The starting design is a 65-residue minibinder with three helices, set against a bacterial triosephosphate isomerase.

Target sequence: MFKGPAETQAFLDEFEEPAGVDVVLCPPYVSLRSAVATGRTVYAQNVHWEPTGAYTGEVSAEMLLELGVGGALVGHSERRQLFGETDATVARRARTALRAGLGVIACVGETLEQRESGDTELVLKIQVEAIAFAAGGDERLVIAYEPVWAIGTGRTATPAQAQDAHEFIKDLLDVPVLYGGSVKPENAAELLAQDAIDGALVGGASLDPTSFAAICRAASTS

Starting binder: MRISRELWKLLATLTDEEFEEFIRILELAERLMRDPDVSSVTLDLVYSAKRDRFVASLRARARRR

The two are predicted to dock like this:
């Protein structure tokens, strides 16, 4: 929850989108209309699986489509940690969003405890298989690998750690896979040079239009 | 074993009933992973020739003493 509509507009007035890179903006719900109005590709940060019902405060896929939103994130690490999202609820959100015509970026990732216990592959396998089962081969599915221990901490996976996890995910399901740890202008080129890393899901560095543009330029040099 | 996007499509989209069955299996797997009497949990997507599609297979092993 970092930008309201005015801050989003100020960001977009300054942000120079580089050629040759697919850029998707994921502002909070209150900023979706402002972002879509600029003609850019916009995804919501979440979507509910029920079209109607006793779900006060939730936003349906149909509501997002009416705004001109192109897709949604599902299962972001913060939602799994803070709002009780599970592999089952992520699968429901992904299935509903894809069937409604939205694209989906589905987030997966192990916690520090899970990595230290040697459970990384077990956790990722269950998460990815749940998403794959929900998506049924839909081409609008993208996976984001978020090593939870690296999010918001200033820590990031080494390029080798990220490559290994991305290879494992791609071995389970042949889709684009984004790296969602602490991606910054300083490390983006090295991370994006890894064969199994197809792009980035950028958190904190995306709040500054200059930093975000620098990361996008690193992606365009492939 | 790698499963291509093309292979996933060939196995047909789940019916709503099949998806709900899968969801119940997922929820069971999550409960078993938290159970201190369970030493391992395995969830696999297995091709079923009978159903001509992938289905979920869940296995768990009890802790030995």
């Amino acid at each position: 929850m970092f930008k309201g509509p005015a801050e989003t507009q100020a960001f977009l007035d300054e942000f120079e989108e580089p050629a040759g890179v697919d850029v998707v903006l994921c502002p909070p719900y209150v900023s979706l209309r402002s972002a879509v109005a600029t003609g850019r590709t916009v995804y919501a940060q979440n979507v509910h699986w029920e079209p109607t019902g006793a779900y006060t405060g939730e936003v349906s896929a149909e509501m997002l489509l009416e705004l001109g939103v192109g897709g949604a994130l599902v299962g972001h690490s913060e939602r799994r940690q803070l709002f009780g999202e599970t592999d089952a609820t992520v699968a429901r959100r992904a299935r509903t969003a894809l069937r409604a015509g939205l694209g989906v970026i589905a987030c997966v990732g192990e916690t520090l405890e899970q990595r230290e216990s040697g459970d990384t592959e077990l956790v990722l396998k269950i998460q990815v298989e749940a998403i794959a089962f929900a998506a049924g081969g839909d081409e609008r599915l993208v996976i984001a690998y978020e090593p939870v221990w690296a999010i918001g901490t200033g820590r990031t996976a080494t390029p080798a750690q990220a490559q290994d996890a991305h290879e494992f995910i791609k071995d389970l399901l042949d889709v684009p896979v984004l790296y969602g740890g602490s991606v910054k202008p300083e490390n983006a080129a090295e991370l994006l040079a890894q064969d199994a890393i197809d792009g980035a899901l950028v958190g904190g560095a995306s709040l500054d239009p200059t930093s975000f543009a620098a990361i996008c330029r690193a992606a365009s040099t492939s | 074993m790698r499963i291509s996007r093309e292979l996933w499509k060939l196995l047909a989209t789940l019916t709503d009933e099949e998806f709900e069955e899968f969801i119940r299996i997922l929820e069971l797997a999550e409960r078993l992973m938290r159970d201190p009497d369970v030493s391992s949990v395995t969830l696999d997507l297995v091709y079923s020739a009978k159903r001509d599609r992938f289905v979920a297979s869940l296995r768990a092993r009890a802790r030995r003493r």

The binder's second helix lays Phe19, Phe22, Ile23 and Leu26 across an alanine-rich helical surface, while its Asp16 and Glu20 pair with target arginines. Its N-terminus and first helix reach the target loops around Gly137 and Asp174, and its third helix meets target Lys125, Ile126 and Phe133. All structures and binding effects here are computed estimates that only experiments could confirm.

Each candidate carries binder substitutions made in the reference, the best design so far, which is initially the starting design.

Q: What does R5K+E20M do?

A: Computed binding is about level, so the reference stays. Arg5 packs against target Gly137, Glu139 and Val175, whereas lysine only grazes Asp174. Methionine gives up the salt bridge to target Arg92. New contacts from binder Ile3 and Leu11 may offset these and other losses.

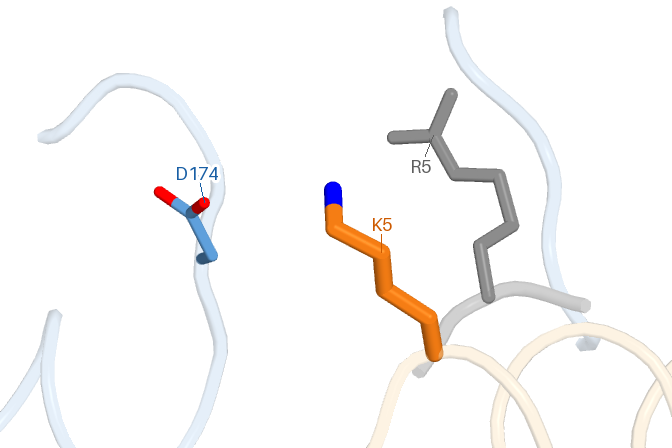
R5K near target Asp174, with the old binder laid onto the new pose, the old side chain gray, the new one orange and the target blue. Only one of the repeated predictions is pictured each time, with dashes for its possible hydrogen bonds; the discussion ignores those that don't recur across predictions.

Q: How does W8I+L14M fare?

A: The pair is predicted to be neutral and is not kept. Isoleucine only brushes the target where tryptophan rests on Ala132 and Leu173. Methionine keeps leucine's contact with target Phe133 but loses the backbone hydrogen bond to Arg95, while binder Ile3 gains one to target Leu172.

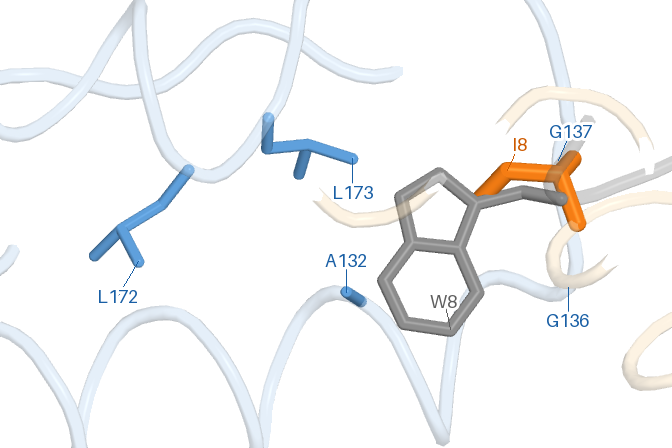
W8I beside target Ala132, Gly137 and Leu173.

Q: What follows from R5L+E30R?

A: Computed binding goes down. In the reference, Arg5 lies against target Gly137, and Glu30 hydrogen-bonds to the backbone of target Asp87. Arginine might seem a natural partner for that aspartate, but the candidate cannot be placed reliably, leaving the cause open.

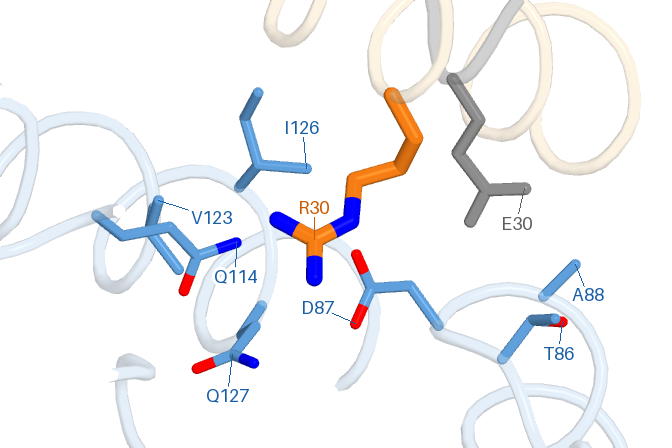
E30R near target Thr86, Asp87 and Ile126.

Q: What about I3L+E21A?

A: This candidate is a poorer predicted binder. Ile3 only skims target residues 171 to 174, and Glu21 has no lasting contact. The new binding position is uncertain, so contacts do not explain the drop.

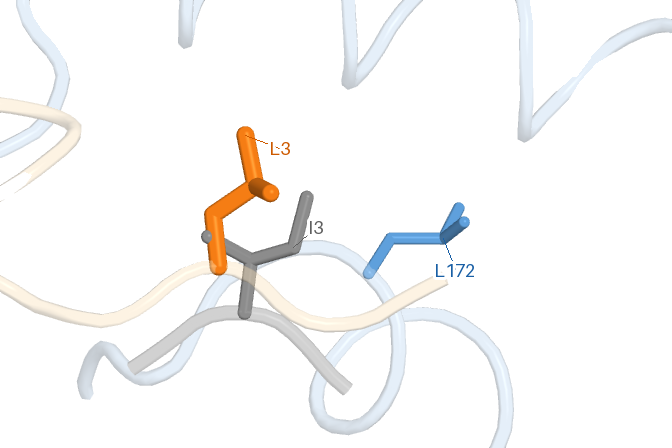
I3L beside target Leu172.

Q: How does R2W compare?

A: Expected affinity hardly moves, and the reference stands. Tryptophan still lies against target Asp171 but lacks arginine's salt bridge to Asp174 and hydrogen bond to the Lys170 backbone, suggesting that those polar links are dispensable here.

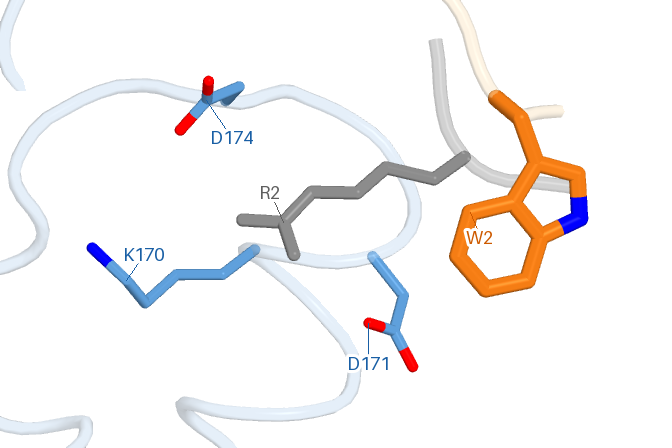
R2W with target Lys170, Asp171 and Asp174.

Q: What happens with L14I+E20R?

A: The modelled interface is about as good as before, and neither substitution is retained. Isoleucine preserves the contact with target Phe133 but not the backbone bond to Arg95. Binder Arg20 makes no stable contact with target Arg92, as suits like charges. Gains at binder Ile3 and Leu11 may again compensate.

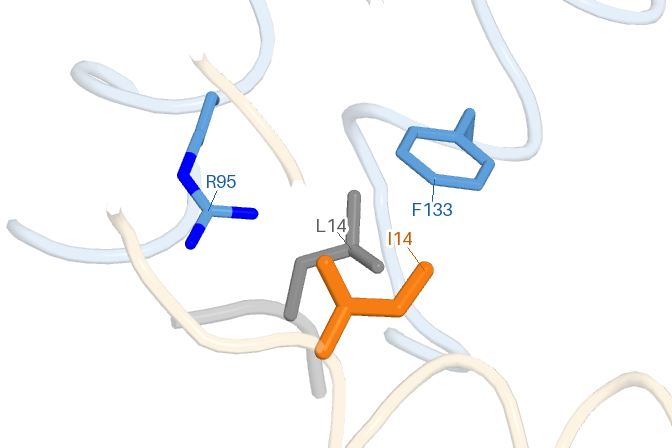
L14I with target Arg95 and Phe133.

Q: What is the effect of D16Y+E27W?

A: The pair is expected to reduce affinity. Tyrosine cannot reproduce Asp16's salt bridges to target Arg95 and Arg99, and tryptophan adds bulk where Glu27 meets target Ala88. Either could matter, but no dependable pose emerges.

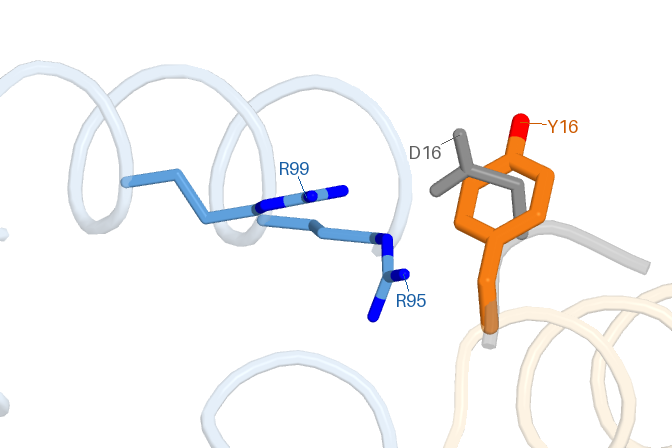
D16Y near target Arg95 and Arg99, with the variant laid onto the earlier design's pose.

Q: Where does W8Q+R65Q lead?

A: Computed binding goes up, and this candidate becomes the reference. Gln8 loses tryptophan's contact with target Ala132, keeps Leu173 and hydrogen-bonds to the Asp174 backbone. Binder Ile3 and Arg5 also gain bonds to the target backbone nearby. Position 65 has no steady contact either way, so an amide suiting exposed backbone is a plausible explanation, though neither substitution is tested alone.

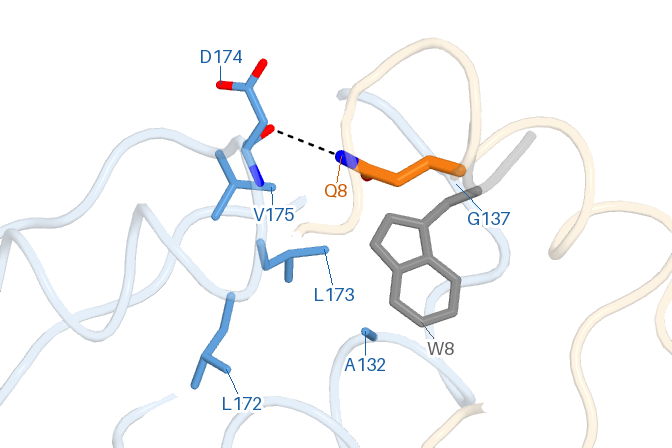
W8Q among target Ala132, Leu173 and Asp174.

Q: What does I3L do on its own?

A: It is predicted to be deleterious. Ile3 forms backbone-to-backbone hydrogen bonds with target Leu172 and Asp174. Leucine touches target Leu172 and Leu173 but makes neither bond, and binder Arg5 and Gln8 lose theirs to the Asp174 backbone, although Arg5 gains a salt bridge. Isoleucine's beta branching may favor the extended shape needed for backbone pairing.

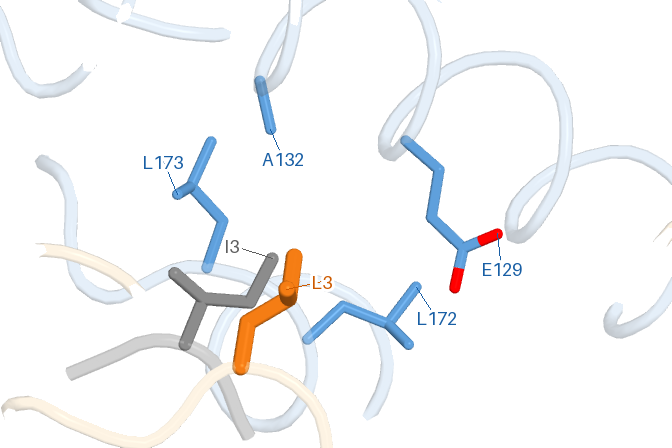
I3L near target Glu129, Ala132, Leu172 and Leu173.

Q: How does F19V+E30G turn out?

A: Computed binding goes down sharply, with no trustworthy placement. Valine is probably too small to cover target Ala91, Arg92, Arg95 and Ala134 as Phe19 does. Glycine removes the side chain that bonds to target Asp87 and may also loosen the helix.

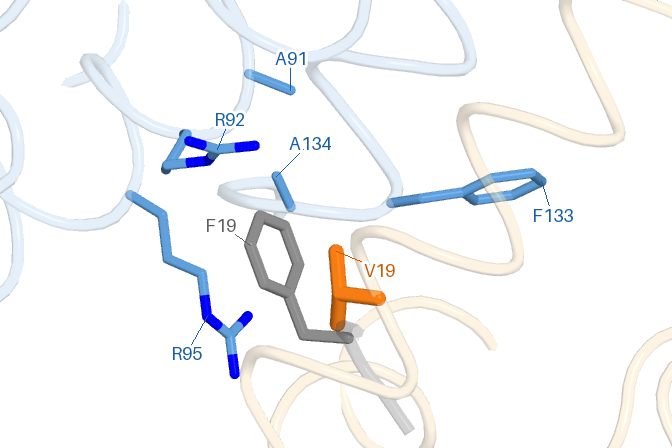
F19V with target Ala91, Arg92, Arg95 and Ala134.

Q: And Q8A+L11I?

A: This is a poorer predicted binder, and its pose is unresolved. Alanine lacks the amide that bonds to target Asp174, while isoleucine reshapes a side chain lying against target Ala132, Phe133 and Gly136. Their effects cannot be separated.

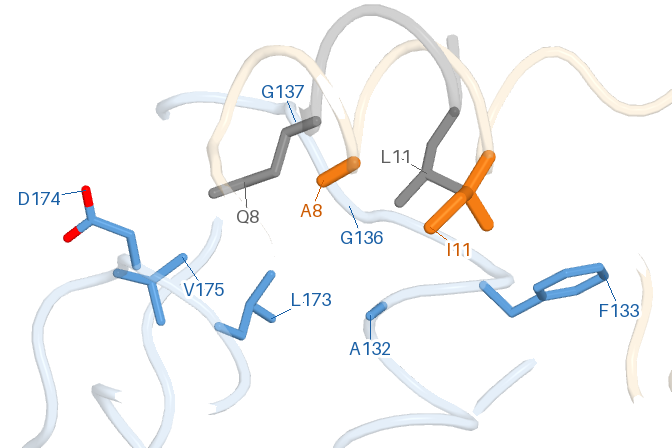
Q8A+L11I near target Phe133, Gly136, Leu173 and Asp174.

Q: What comes of M33R+F54H?

A: The pair is predicted to be beneficial and joins the reference. Met33's packing against target Ile126 gives way to glancing arginine contacts with Asp87, Gln114, Val123 and Ile126. Histidine drops Phe54's faint contact with target Phe133. Binder Ile3 and Ala12 gain packing, but Ile3 and Gln8 lose their bonds to target Asp174, so the contacts offer no clear explanation.

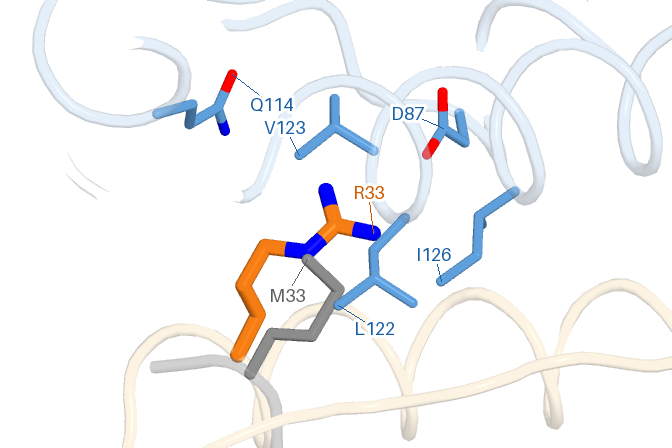
M33R among target Asp87, Gln114, Val123 and Ile126.

Q: How does Q8I+S48D perform?

A: The modelled interface deteriorates greatly. Isoleucine keeps the contact with target Gly137 and adds Leu173, while position 48 has no steady partner before or after. Binder Ala12 loses target Gly136, and binder Phe19 loses target Phe133, but these shifts hardly account for so large a fall.

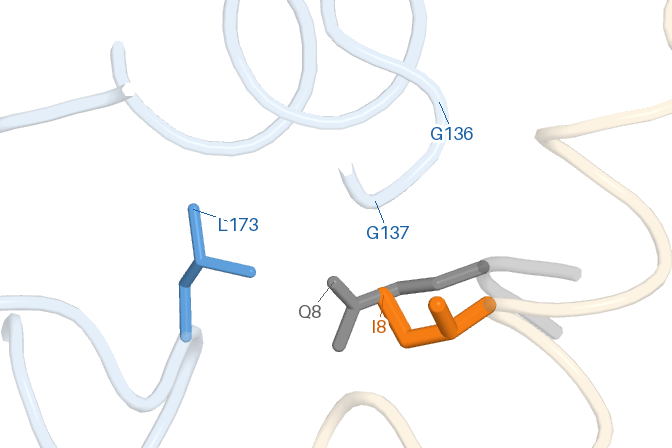
Q8I beside target Gly136, Gly137 and Leu173.

Q: What does F19Y change?

A: It is expected to reduce affinity. Tyrosine hydrogen-bonds to the backbone of target Ala91 and Arg92 in place of phenylalanine's packing there, and loses Ala134. This site seems to prefer a nonpolar ring, perhaps because burying a hydroxyl costs more than the bonds repay.

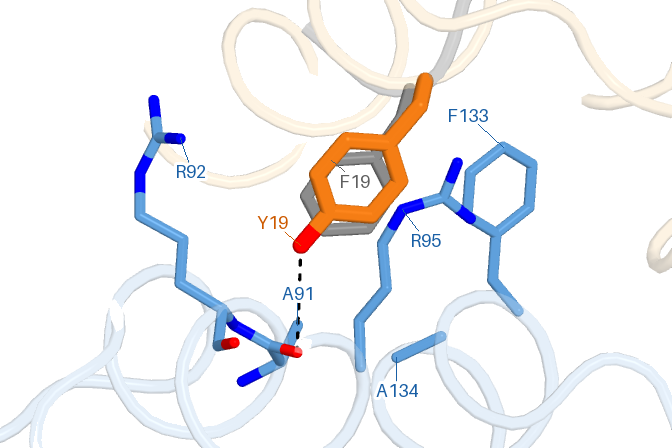
F19Y with target Ala91, Arg92, Arg95, Phe133 and Ala134.

Q: What results from A29R?

A: The modelled interface improves greatly, making this the reference. Alanine has no steady contact, whereas arginine reaches target Ile126, probably using the hydrocarbon part of its long side chain. Binder Met1, Ile3 and Asp44 also gain contacts with target Glu129, Ala132 and Leu122, respectively, so the benefit may extend beyond one site.

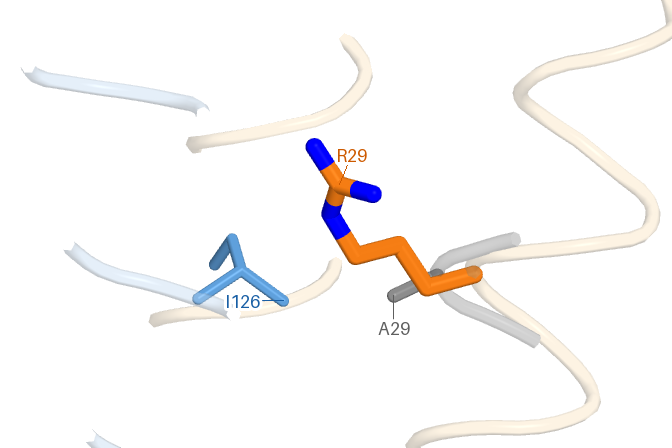
A29R beside target Ile126.

Q: How does L11A+L14M compare?

A: Computed binding goes down. Both positions still touch target Phe133, and the backbone bond to Arg95 survives. Elsewhere, binder Met1 and Asp44 lose their recent gains, Ile3 shifts its packing and Leu7 picks up a contact. Since L14M appears in an earlier neutral pair, the smaller side chain at 11 is the likelier, though unproven, cause.

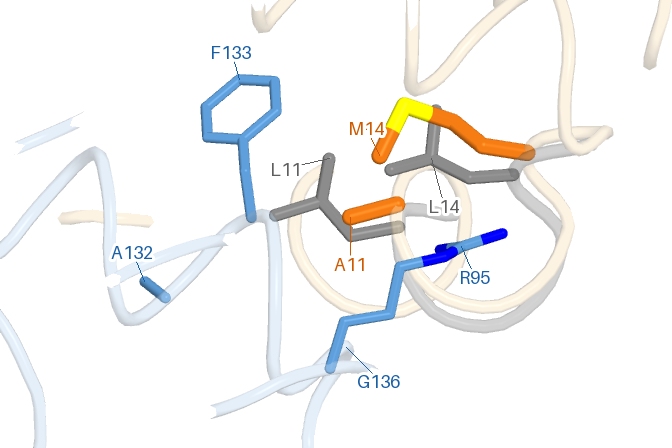
L11A+L14M near target Arg95, Ala132, Phe133 and Gly136.

Q: What happens with I3L+S48D?

A: The pair is predicted to be strongly deleterious, and no reliable pose is found. In the reference, Ile3 nestles against target Glu129, Ala132 and Leu173 and pairs with the Leu172 backbone, while Ser48 grazes target Lys125. I3L is unfavorable alone in an earlier reference, and both candidates containing S48D fall steeply, so each may contribute.

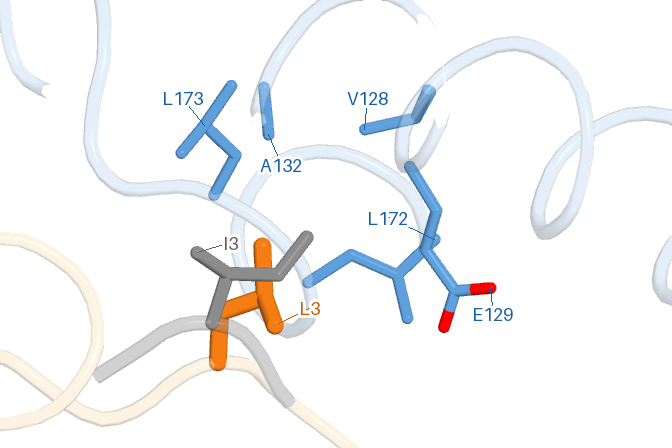
I3L among target Val128, Glu129, Ala132, Leu172 and Leu173.

The best design overall carries W8Q+A29R+M33R+F54H+R65Q. It is a far better predicted binder than the start, with a confidently modelled interface.

Final binder: MRISRELQKLLATLTDEEFEEFIRILELRERLRRDPDVSSVTLDLVYSAKRDRHVASLRARARRQ

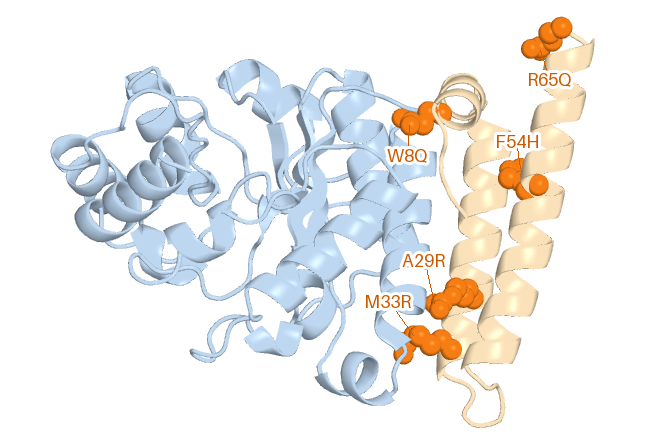
The whole final complex, with the target pale blue, the binder pale orange and side chains that differ from the start as orange spheres.

Against this target, the predictions favor a nonpolar core. Binder Phe19, Phe22, Ile23 and Leu26 cover the surface around target Ala88, Ala91, Ala130 and Ala134, while binder Leu11 and Leu14 meet target Phe133. Phenylalanine is preferred at 19, a long arginine at 29 to reach target Ile126, and isoleucine at 3, where the backbone pairs with target Leu172.

Around that core, the favored design is polar. Binder Gln8 sits by the target loops, and salt bridges join binder Asp16 to target Arg95 and Arg99, Arg5 to Asp174, Asp44 to Lys125 and Arg51 to Glu129. Binder positions 2 and 20 appear more tolerant. The predictions argue against leucine at 3 and tyrosine at 19. On the weaker evidence of paired substitutions, they also discourage aspartate at 48, smaller side chains at 11 and 19, and replacing Asp16 or Glu30.